# Mutational analysis of a minibinder against a Thalassotalea nucleotidyltransferase family protein

The starting design is a 72-residue minibinder that rests two helices against a nucleotidyltransferase family protein from Thalassotalea. All structures and binding outcomes described here are computed from models of the complex, and none is measured.

Target sequence: MANPSNSPQRNQTTNQPGSQSGNEKVSQVEKVAGDETVAIVLAAGFSKRFGSDKRFHPLQLSNKETVQSKPLLQATLDSIVPQFQHIVVVHRFEDEDILALLKHYPVNAVAAPKAPIGLGVSLATAAKYILEKTQPPKRLMVFLGDMPNIKHATIEQLLAQSAKSPDAVVRPRYQGKSGHPVCLPATFLKALTSLNRDEGAAALIQTSNCPVLRVDVNDSGVLFDIDTPEQSG

Starting binder sequence: DLYKIRGIIRRIRNLERSIARYAREIIEAARRGGEGSRERMRILIRRLRDAMDQAEKHAKYLLFLLEELAAQ

Folding the sequences together gives this model.
């Protein structure tokens, strides 16, 4: 009594029991969450500690062939772009150098007002732009433009948690410290348009009574930014 | 880099599905007719335009990445 199913299954048995073939398993939660979340990248500021435009500060990246240098903002965008369908980059008024950098990226570049300058103004600028969309997102994920070391897996964890907890603010925690990026329900969009100070969303989150969920991540990149030149070299 | 390329291809595919869906919904709204139907079609056309704009951005980025790879 032979079992004829052994031979036909060789062409179809790339799957493992209880697990899955890696190529066929695209997480539907991550796919949908990334399509429904707008990434906001705040790139209108610069660090006074450098005395220069932080977005163009060289970030040395080692690889097997050479130590490479690239602009800090470019490195930050490279970690974000594969994860999101819609990306809004807020840049300074009349920022030709940023526009040239962004030329090849699949982002929506939006100019902040000439004045006032601040994180709240940049968030308000992004929020106003997003509200003009005819397909409103379910979530926002707010990135600083100077955090190139956030791991892809961290972004995936935050997207998954945000999809599970749609009414909560979600942010990463590394070794007890809360970091970036910060995921906000899209219901924050209207209130974000009223920000006009240098403070980001923190006061708005606090007064909203919205729960804040912190996701423990193994990623120091959520706390790390390039404010100090010795850290880049 | 392969991770970036795979992500962009996935975004393009999802955007293509959205474009097709909006087009079908516009046709369906036109068949129903009426005053509310025109406003619904206007909303859907804006969504279609946005999805087409995003798909173009991702396609241009994909081309840029592939040209960089080929130049190596």
């Amino acid at each position: 009594m032979a079992n004829p199913s052994n031979s036909p299954q060789r062409n179809q048995t790339t799957n493992q029991p209880g697990s899955q073939s890696g190529n066929e398993k695209v997480s539907q939660v991550e796919k949908v969450a990334g399509d429904e979340t707008v990434a906001i990248v705040l790139a209108a500021g610069f660090s006074k500690r450098f005395g220069s435009d932080k977005r163009f500060h060289p970030l040395q990246l080692s690889n097997k062939e050479t130590v490479q240098s690239k602009p800090l903002l470019q490195a930050t965008l490279d970690s974000i772009v594969p994860q999101f369908q819609h990306i809004v980059v807020v840049h300074r008024f009349e920022d030709e150098d940023i526009l040239a950098l962004l030329k090849h990226y699949p982002v929506n570049a939006v100019a902040a007002p000439k004045a006032p300058i601040g994180l709240g103004v940049s968030l308000a600028t992004a929020a106003k732009y997003i509200l003009e969309k005819t397909q409103p997102p379910k979530r926002l994920m707010v990135f600083l433009g100077d955090m190139p070391n956030i791991k892809h897996a961290t972004i995936e964890q935050l997207l998954a948690q945000s999809a599970k907890s749609p009414d909560a603010v979600v942010r990463p925690r590394y070794q007890g410290k809360s970091g970036h990026p910060v995921c906000l329900p899209a219901t924050f969009l209207k209130a974000l348009t009223s920000l006009n100070r240098d403070e980001g969303a923190a006061a708005l989150i606090q007064t909203s009574n919205c729960p804040v969920l912190r996701v423990d991540v193994n990623d120091s990149g959520v706390l790390f930014d390039i404010d100090t030149p010795e850290q880049s070299g | 880099d392969l991770y970036k390329i795979r992500g962009i291809i996935r975004r393009i595919r999802n955007l293509e599905r959205s474009i097709a869906r909006y087009a079908r919904e516009i046709i369906e709204a036109a068949r129903r007719g009426g005053e509310g139907s025109r406003e619904r079609m206007r909303i859907l056309i804006r969504r279609l335009r946005d999805a087409m704009d995003q798909a173009e951005k991702h396609a241009k980025y994909l081309l840029f990445l592939l040209e960089e790879l080929a130049a190596q």

On binder helix 1, Y3 and K4 lie against target P82, R10 meets target K31, and R11 and N14 engage target D35. Binder R11 and L15 also reach the target loop containing Q85. On helix 2, R46, R47 and D50 face target K133 to Q135, while Q54 meets target H86 and N108. Further along, binder K57, H58, Y61 and F64 cover the target stretch from H104 to V107.

Each mutant is compared with its parent, the best design up to that point.

## 1. I43P, Y61G and F64Y

All three mutations fall on binder helix 2. In the parent, I43 grazes target T134, Y61 lies against target V81, Y105 and P106, and F64 rests on target H104.

Predicted binding is reduced, and the parent is kept. The mutant cannot be placed reliably on the target. Proline and glycine both tend to destabilize helices, and glycine also removes the ring at position 61, so several explanations are plausible.

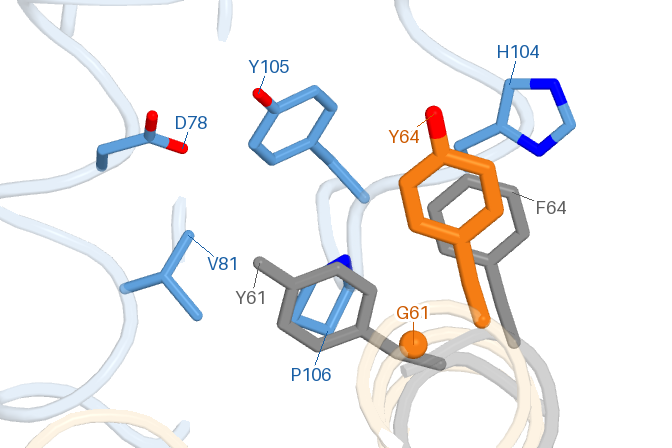
Y61G and F64Y near target V81, H104, Y105 and P106, with old side chains in gray, new ones in orange and target residues in blue. Dashes in these pictures mark polar contacts in a single prediction; the description keeps to bonds found in a majority of the models.

## 2. I8Q and R47W

Binder I8, on helix 1, makes only marginal contact with target V81. R47, on helix 2, lies against target Q135.

Predicted affinity increases, and this mutant becomes the parent. W47 covers both Q135 and P136 of the target, and binder Y22 now reaches Q135 too. Q8 only brushes target V81, P82 and P106. The broad indole ring probably suits the proline-containing loop, although its contribution is not separated from that of I8Q.

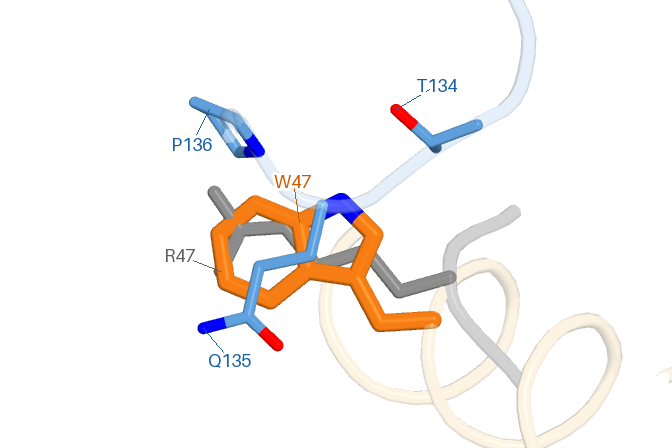
R47W beside target T134, Q135 and P136.

## 3. L15H and D50E

Binder L15 sits against target Q85. D50, in the current parent, only skims target H86 and K133 to Q135.

Predicted binding is essentially unchanged, so neither mutation is retained. H15 hydrogen bonds to the side chain and backbone of target Q85, while E50 bonds to target Y129 and leans on K133. Binder R11 exchanges a bond to the target Q83 backbone for one to Q85. The new polar contacts may do little more than repay the cost of displacing water.

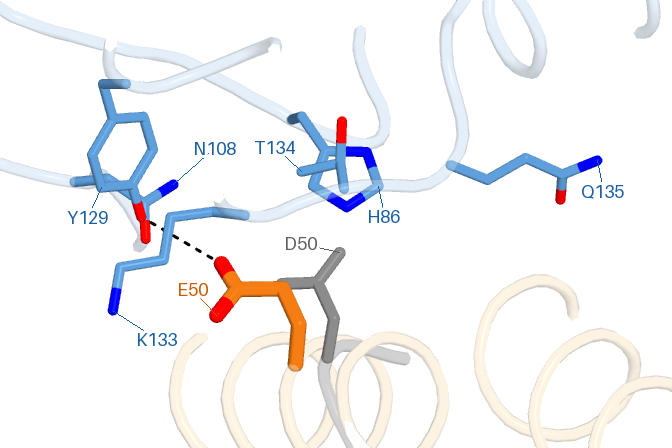
D50E among target H86, Y129, K133, T134 and Q135.

## 4. Q8G and Y61K

Binder Q8 lies at the edge of the target patch formed by V81, P82 and P106. Y61 presses against target V81, Y105 and P106.

Predicted affinity is much lower, and the parent stands. No dependable binding arrangement emerges. A flexible, charged lysine is probably a poor substitute for a ring on this largely nonpolar surface, and glycine may also loosen helix 1.

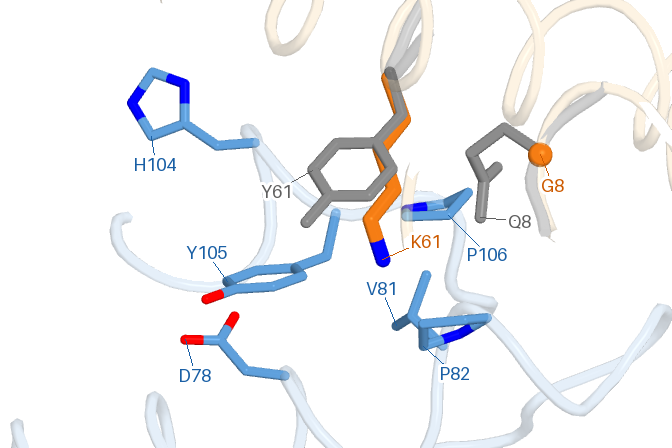
Y61K and Q8G, overlaid on the parent's pose, near target V81, P82, Y105 and P106.

## 5. R13Q, Q54L and K57R

Binder R13 has no persistent contact with the target. Q54 hydrogen bonds to target H86 and N108, and K57 lies across target P106 and V107.

The combination is predicted to be harmful and is discarded. The binder shifts, with Q13 still making no lasting contact. L54 touches target H86 but cannot form the side-chain hydrogen bonds of glutamine. R57 keeps target P106 and bonds to N108, but leaves V107. Either the lost polar pairing or the lost valine contact could account for the decline.

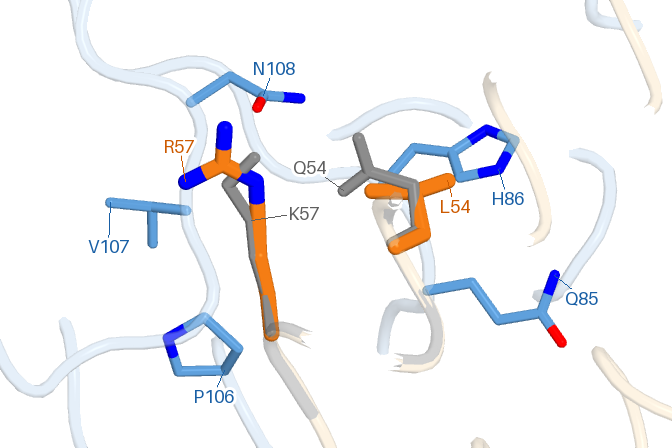
Q54L and K57R near target H86, P106, V107 and N108, with the parent overlaid on the new pose.

## 6. K57R and Y61E

These binder positions lie one helical turn apart and share target P106. K57 also touches target V107, and Y61 touches V81 and Y105.

Predicted affinity decreases sharply, and the parent remains. The model finds no convincing placement for the mutant. Because mutant 5 still docks with K57R, suspicion falls mainly on Y61E, which would set a carboxylate against valine and proline.

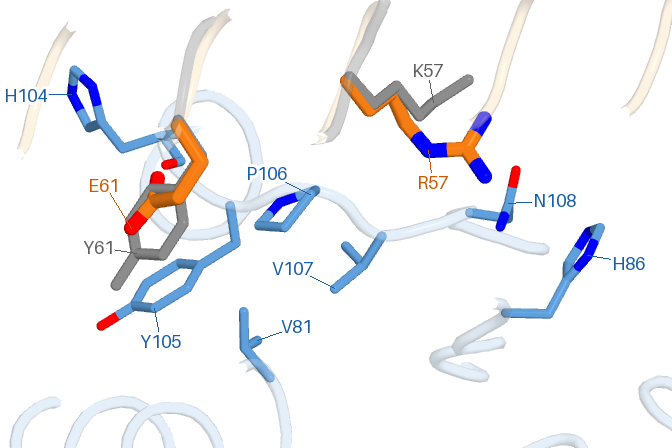
Y61E and K57R, superimposed on the parent's pose, near target V81, Y105, P106 and V107.

## 7. W47S and L66T

Binder W47 covers target Q135 and P136. L66, near the end of helix 2, has no regular partner on the target.

The pair is predicted to be harmless but brings no advantage, and is not adopted. In a shifted pose, S47 hydrogen bonds to target T134 and Q135, while T66 stays uninvolved. Binder Q54 gains bonds to the target backbone at Q85 and P106, whereas binder Y22 loses its bond to target Q135 and K57 leaves target V107. Polar contacts and repositioning apparently can compensate for the missing indole.

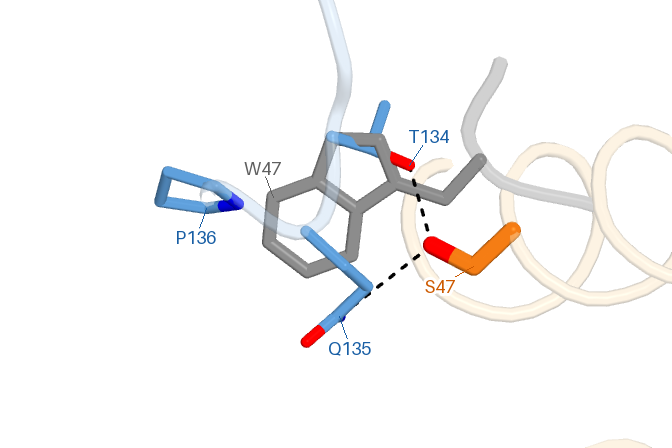
W47S beside target T134, Q135 and P136.

## 8. R11K and H58F

Binder R11 forms a salt bridge with target D35 and hydrogen bonds to the target backbone from P82 to F84. H58 bonds to the backbone of target Q85 and touches P106.

Predicted affinity stays about level, and the parent is kept. The binder moves, and its Y3 loses contact. K11 bonds to the target backbone at V81, P82 and F84, while binder R10 takes over the salt bridge to target D35. F58 gives up the hydrogen bond but lies against target Q85 and P106. Binder N14 and R21 gain bonds to target Q85 and Q135, respectively, which may offset the losses.

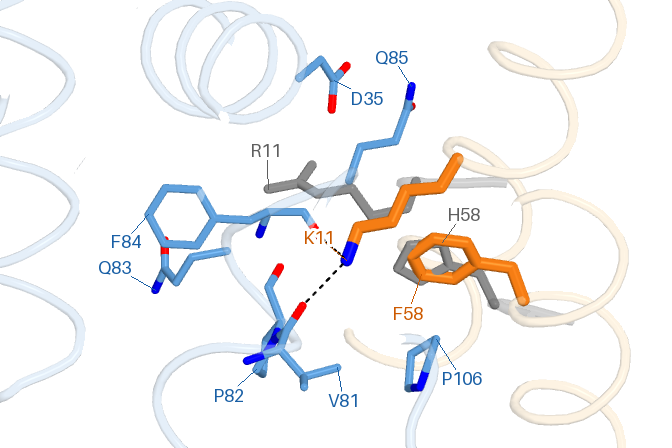
R11K and H58F near target D35, V81 to Q85, and P106.

## 9. R21Y and Y61K

R21, on binder helix 1, makes no sustained contact in the parent. Y61 occupies the target surface formed by V81, Y105 and P106.

Predicted binding is greatly reduced, and both mutations are dropped. No reliable complex is obtained. Y61K gives the same result here as in mutant 4 despite a different accompanying mutation, which points to it as the likely cause.

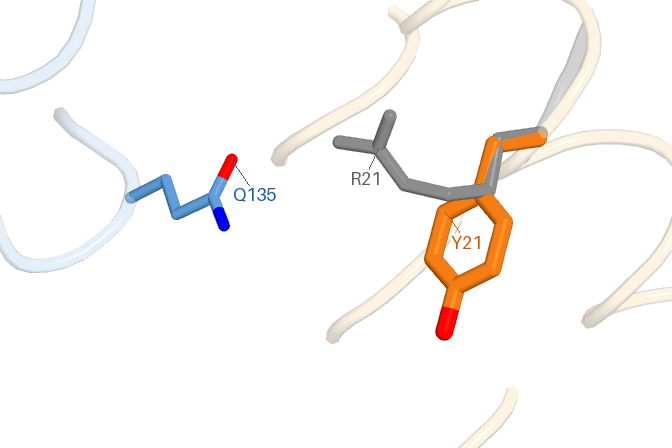
R21Y near target Q135, with the mutant overlaid on the parent's pose.

## 10. L15W, D50N and K57I

Binder L15 contacts target Q85, D50 lightly touches target H86 and K133 to Q135, and K57 spans target P106 and V107.

Predicted binding is improved, and all three mutations pass into the new parent. W15 lies against target Q85 and H86 and bonds to the Q85 backbone. N50 bonds to target Y129, and I57 covers P106 and V107. As the pose shifts, binder R10 forms a salt bridge with target D35, and binder R11 and N14 gain bonds to target Q85. Binder Y3 loses contacts, and Y61 leaves target Y105.

Isoleucine plausibly suits the proline and valine better than lysine does, and tryptophan offers more surface than leucine. Neither is tested alone, however. The bond to Y129 is a doubtful explanation, since E50 forms one in mutant 3 without a net gain.

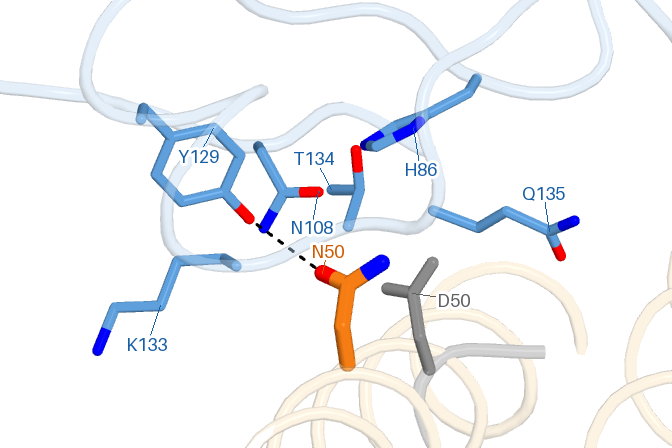
D50N among target H86, Y129, K133, T134 and Q135.

## 11. K4L and Q54N

In the current parent, binder K4 no longer holds a stable contact. Q54 hydrogen bonds to target N108.

Predicted affinity is higher, so the mutant replaces the parent. L4 settles against target P82, N54 preserves the bond to target N108 with a shorter side chain, and binder R11 adds a bond to target Q85. The new nonpolar contact and a less flexible amide could both contribute.

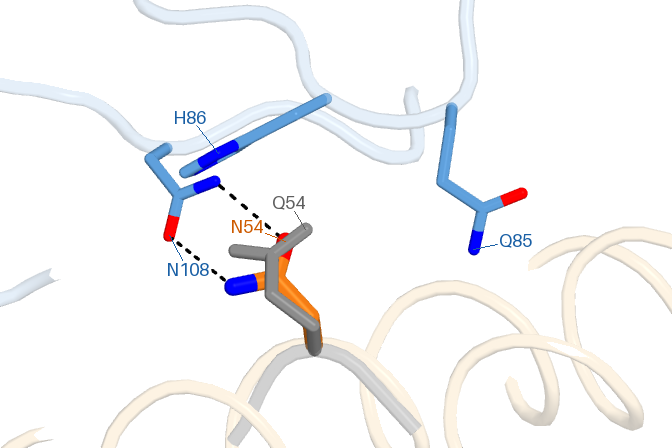
Q54N near target Q85, H86 and N108.

## 12. Y3H, R10Y and R21K

On binder helix 1, Y3 now has no consistent partner. R10 lies against target K31 and forms a salt bridge with D35, while R21 hydrogen bonds to target Q135.

The mutant is comparable to the parent in predicted affinity and is not carried forward. H3 remains uninvolved, and K21 keeps the bond to target Q135. Y10 rests on target K31 and D35 and hydrogen bonds to the latter, while binder N14 loses its own bond to D35. A positive charge at position 10 therefore seems dispensable.

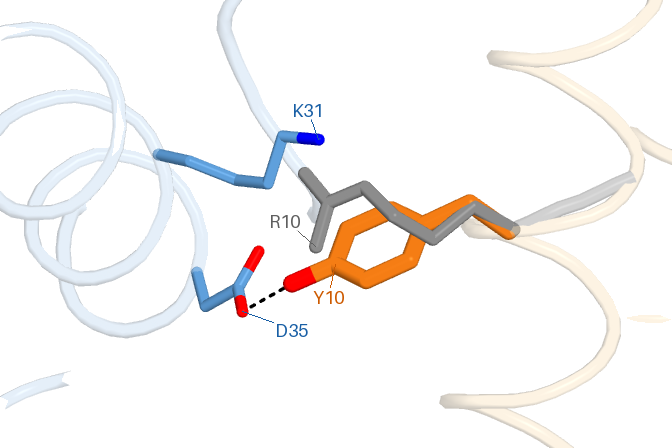
R10Y beside target K31 and D35.

## 13. L4M and Y61P

Binder L4 rests on target P82, and Y61 lies against target V81 and P106.

These mutations are predicted to be very harmful, and the parent stays. M4 makes no lasting contact, and P61 keeps target P106 but loses V81. Proline covers less surface than tyrosine and probably distorts helix 2, although the lost contact at position 4 may add to the penalty.

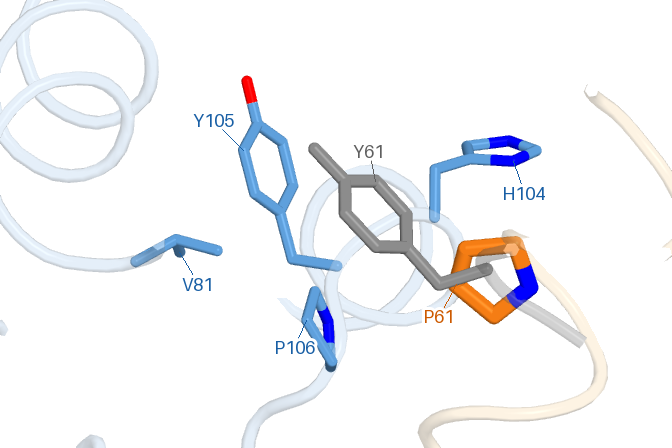
Y61P near target V81, H104, Y105 and P106.

## 14. Y3E and R40E

Neither Y3 on binder helix 1 nor R40 on helix 2 maintains contact with the target.

Predicted binding is effectively unchanged, and the parent is retained. Neither glutamate finds a steady partner. The added negative charge is presumably tolerated because both positions lie outside the interface.

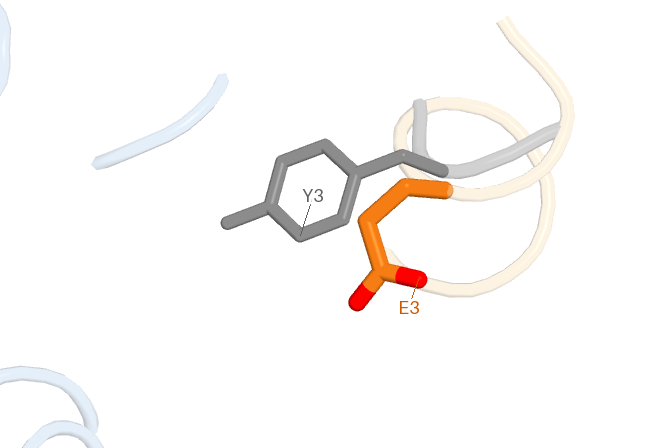
Y3E, with the parent overlaid on the new pose and no target residue near enough to be drawn.

## 15. R11N and N50D

Binder R11 forms a salt bridge with target D35 and hydrogen bonds to target Q85 and the backbone of P82 and F84. N50 bonds to target Y129.

Predicted affinity is about the same, so the mutations are not kept. In a shifted pose, N11 retains only nonbonded contact with target Q85. D50 leaves target Y129, touches K133 and bonds to T134, while binder W15 and H58 make additional contacts with target Q85. These changes do not clearly explain why losing the arginine network carries no net cost.

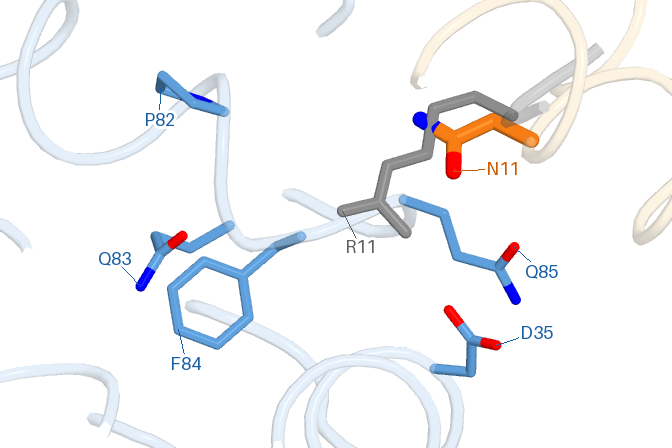
R11N near target D35 and P82 to Q85.

## The final design and what the target favors

Mutant 11 is the best design, with far higher predicted affinity than the start and a confidently modeled interface. It carries K4L, I8Q, L15W, R47W, D50N, Q54N and K57I.

Final binder sequence: DLYLIRGQIRRIRNWERSIARYAREIIEAARRGGEGSRERMRILIRWLRNAMDNAEIHAKYLLFLLEELAAQ

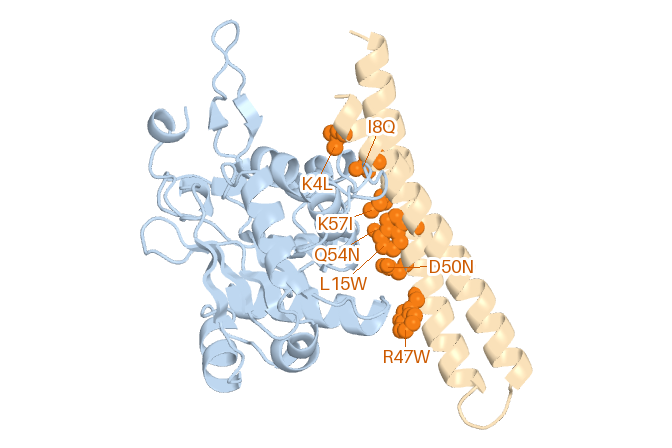
The whole final complex, with the target in pale blue, the binder in pale orange and side chains that differ from the start as orange spheres.

The predictions favor nonpolar coverage of target V81, P82, P106 and V107, supplied by binder Y61, I57 and L4. The evidence is strongest for keeping tyrosine at position 61. Every mutant with glycine, lysine, glutamate or proline there fares worse, although each carries another mutation and no other aromatic residue is tested.

Around this patch, the favored design places W15 against target Q85 and H86, and W47 against target T134 to P136, where serine also appears workable. A hydrogen-bonding amide at binder position 54 suits target N108. The polar contacts of binder positions 10, 11, 50 and 58 with target D35, the Q85 loop and Y129 seem more interchangeable, and positions 3, 40 and 66 tolerate the substitutions tried.

The predictions argue chiefly against putting charge at position 61 and against proline or glycine within the binding helices. More tentatively, they disfavor leucine at position 54 and arginine at position 57.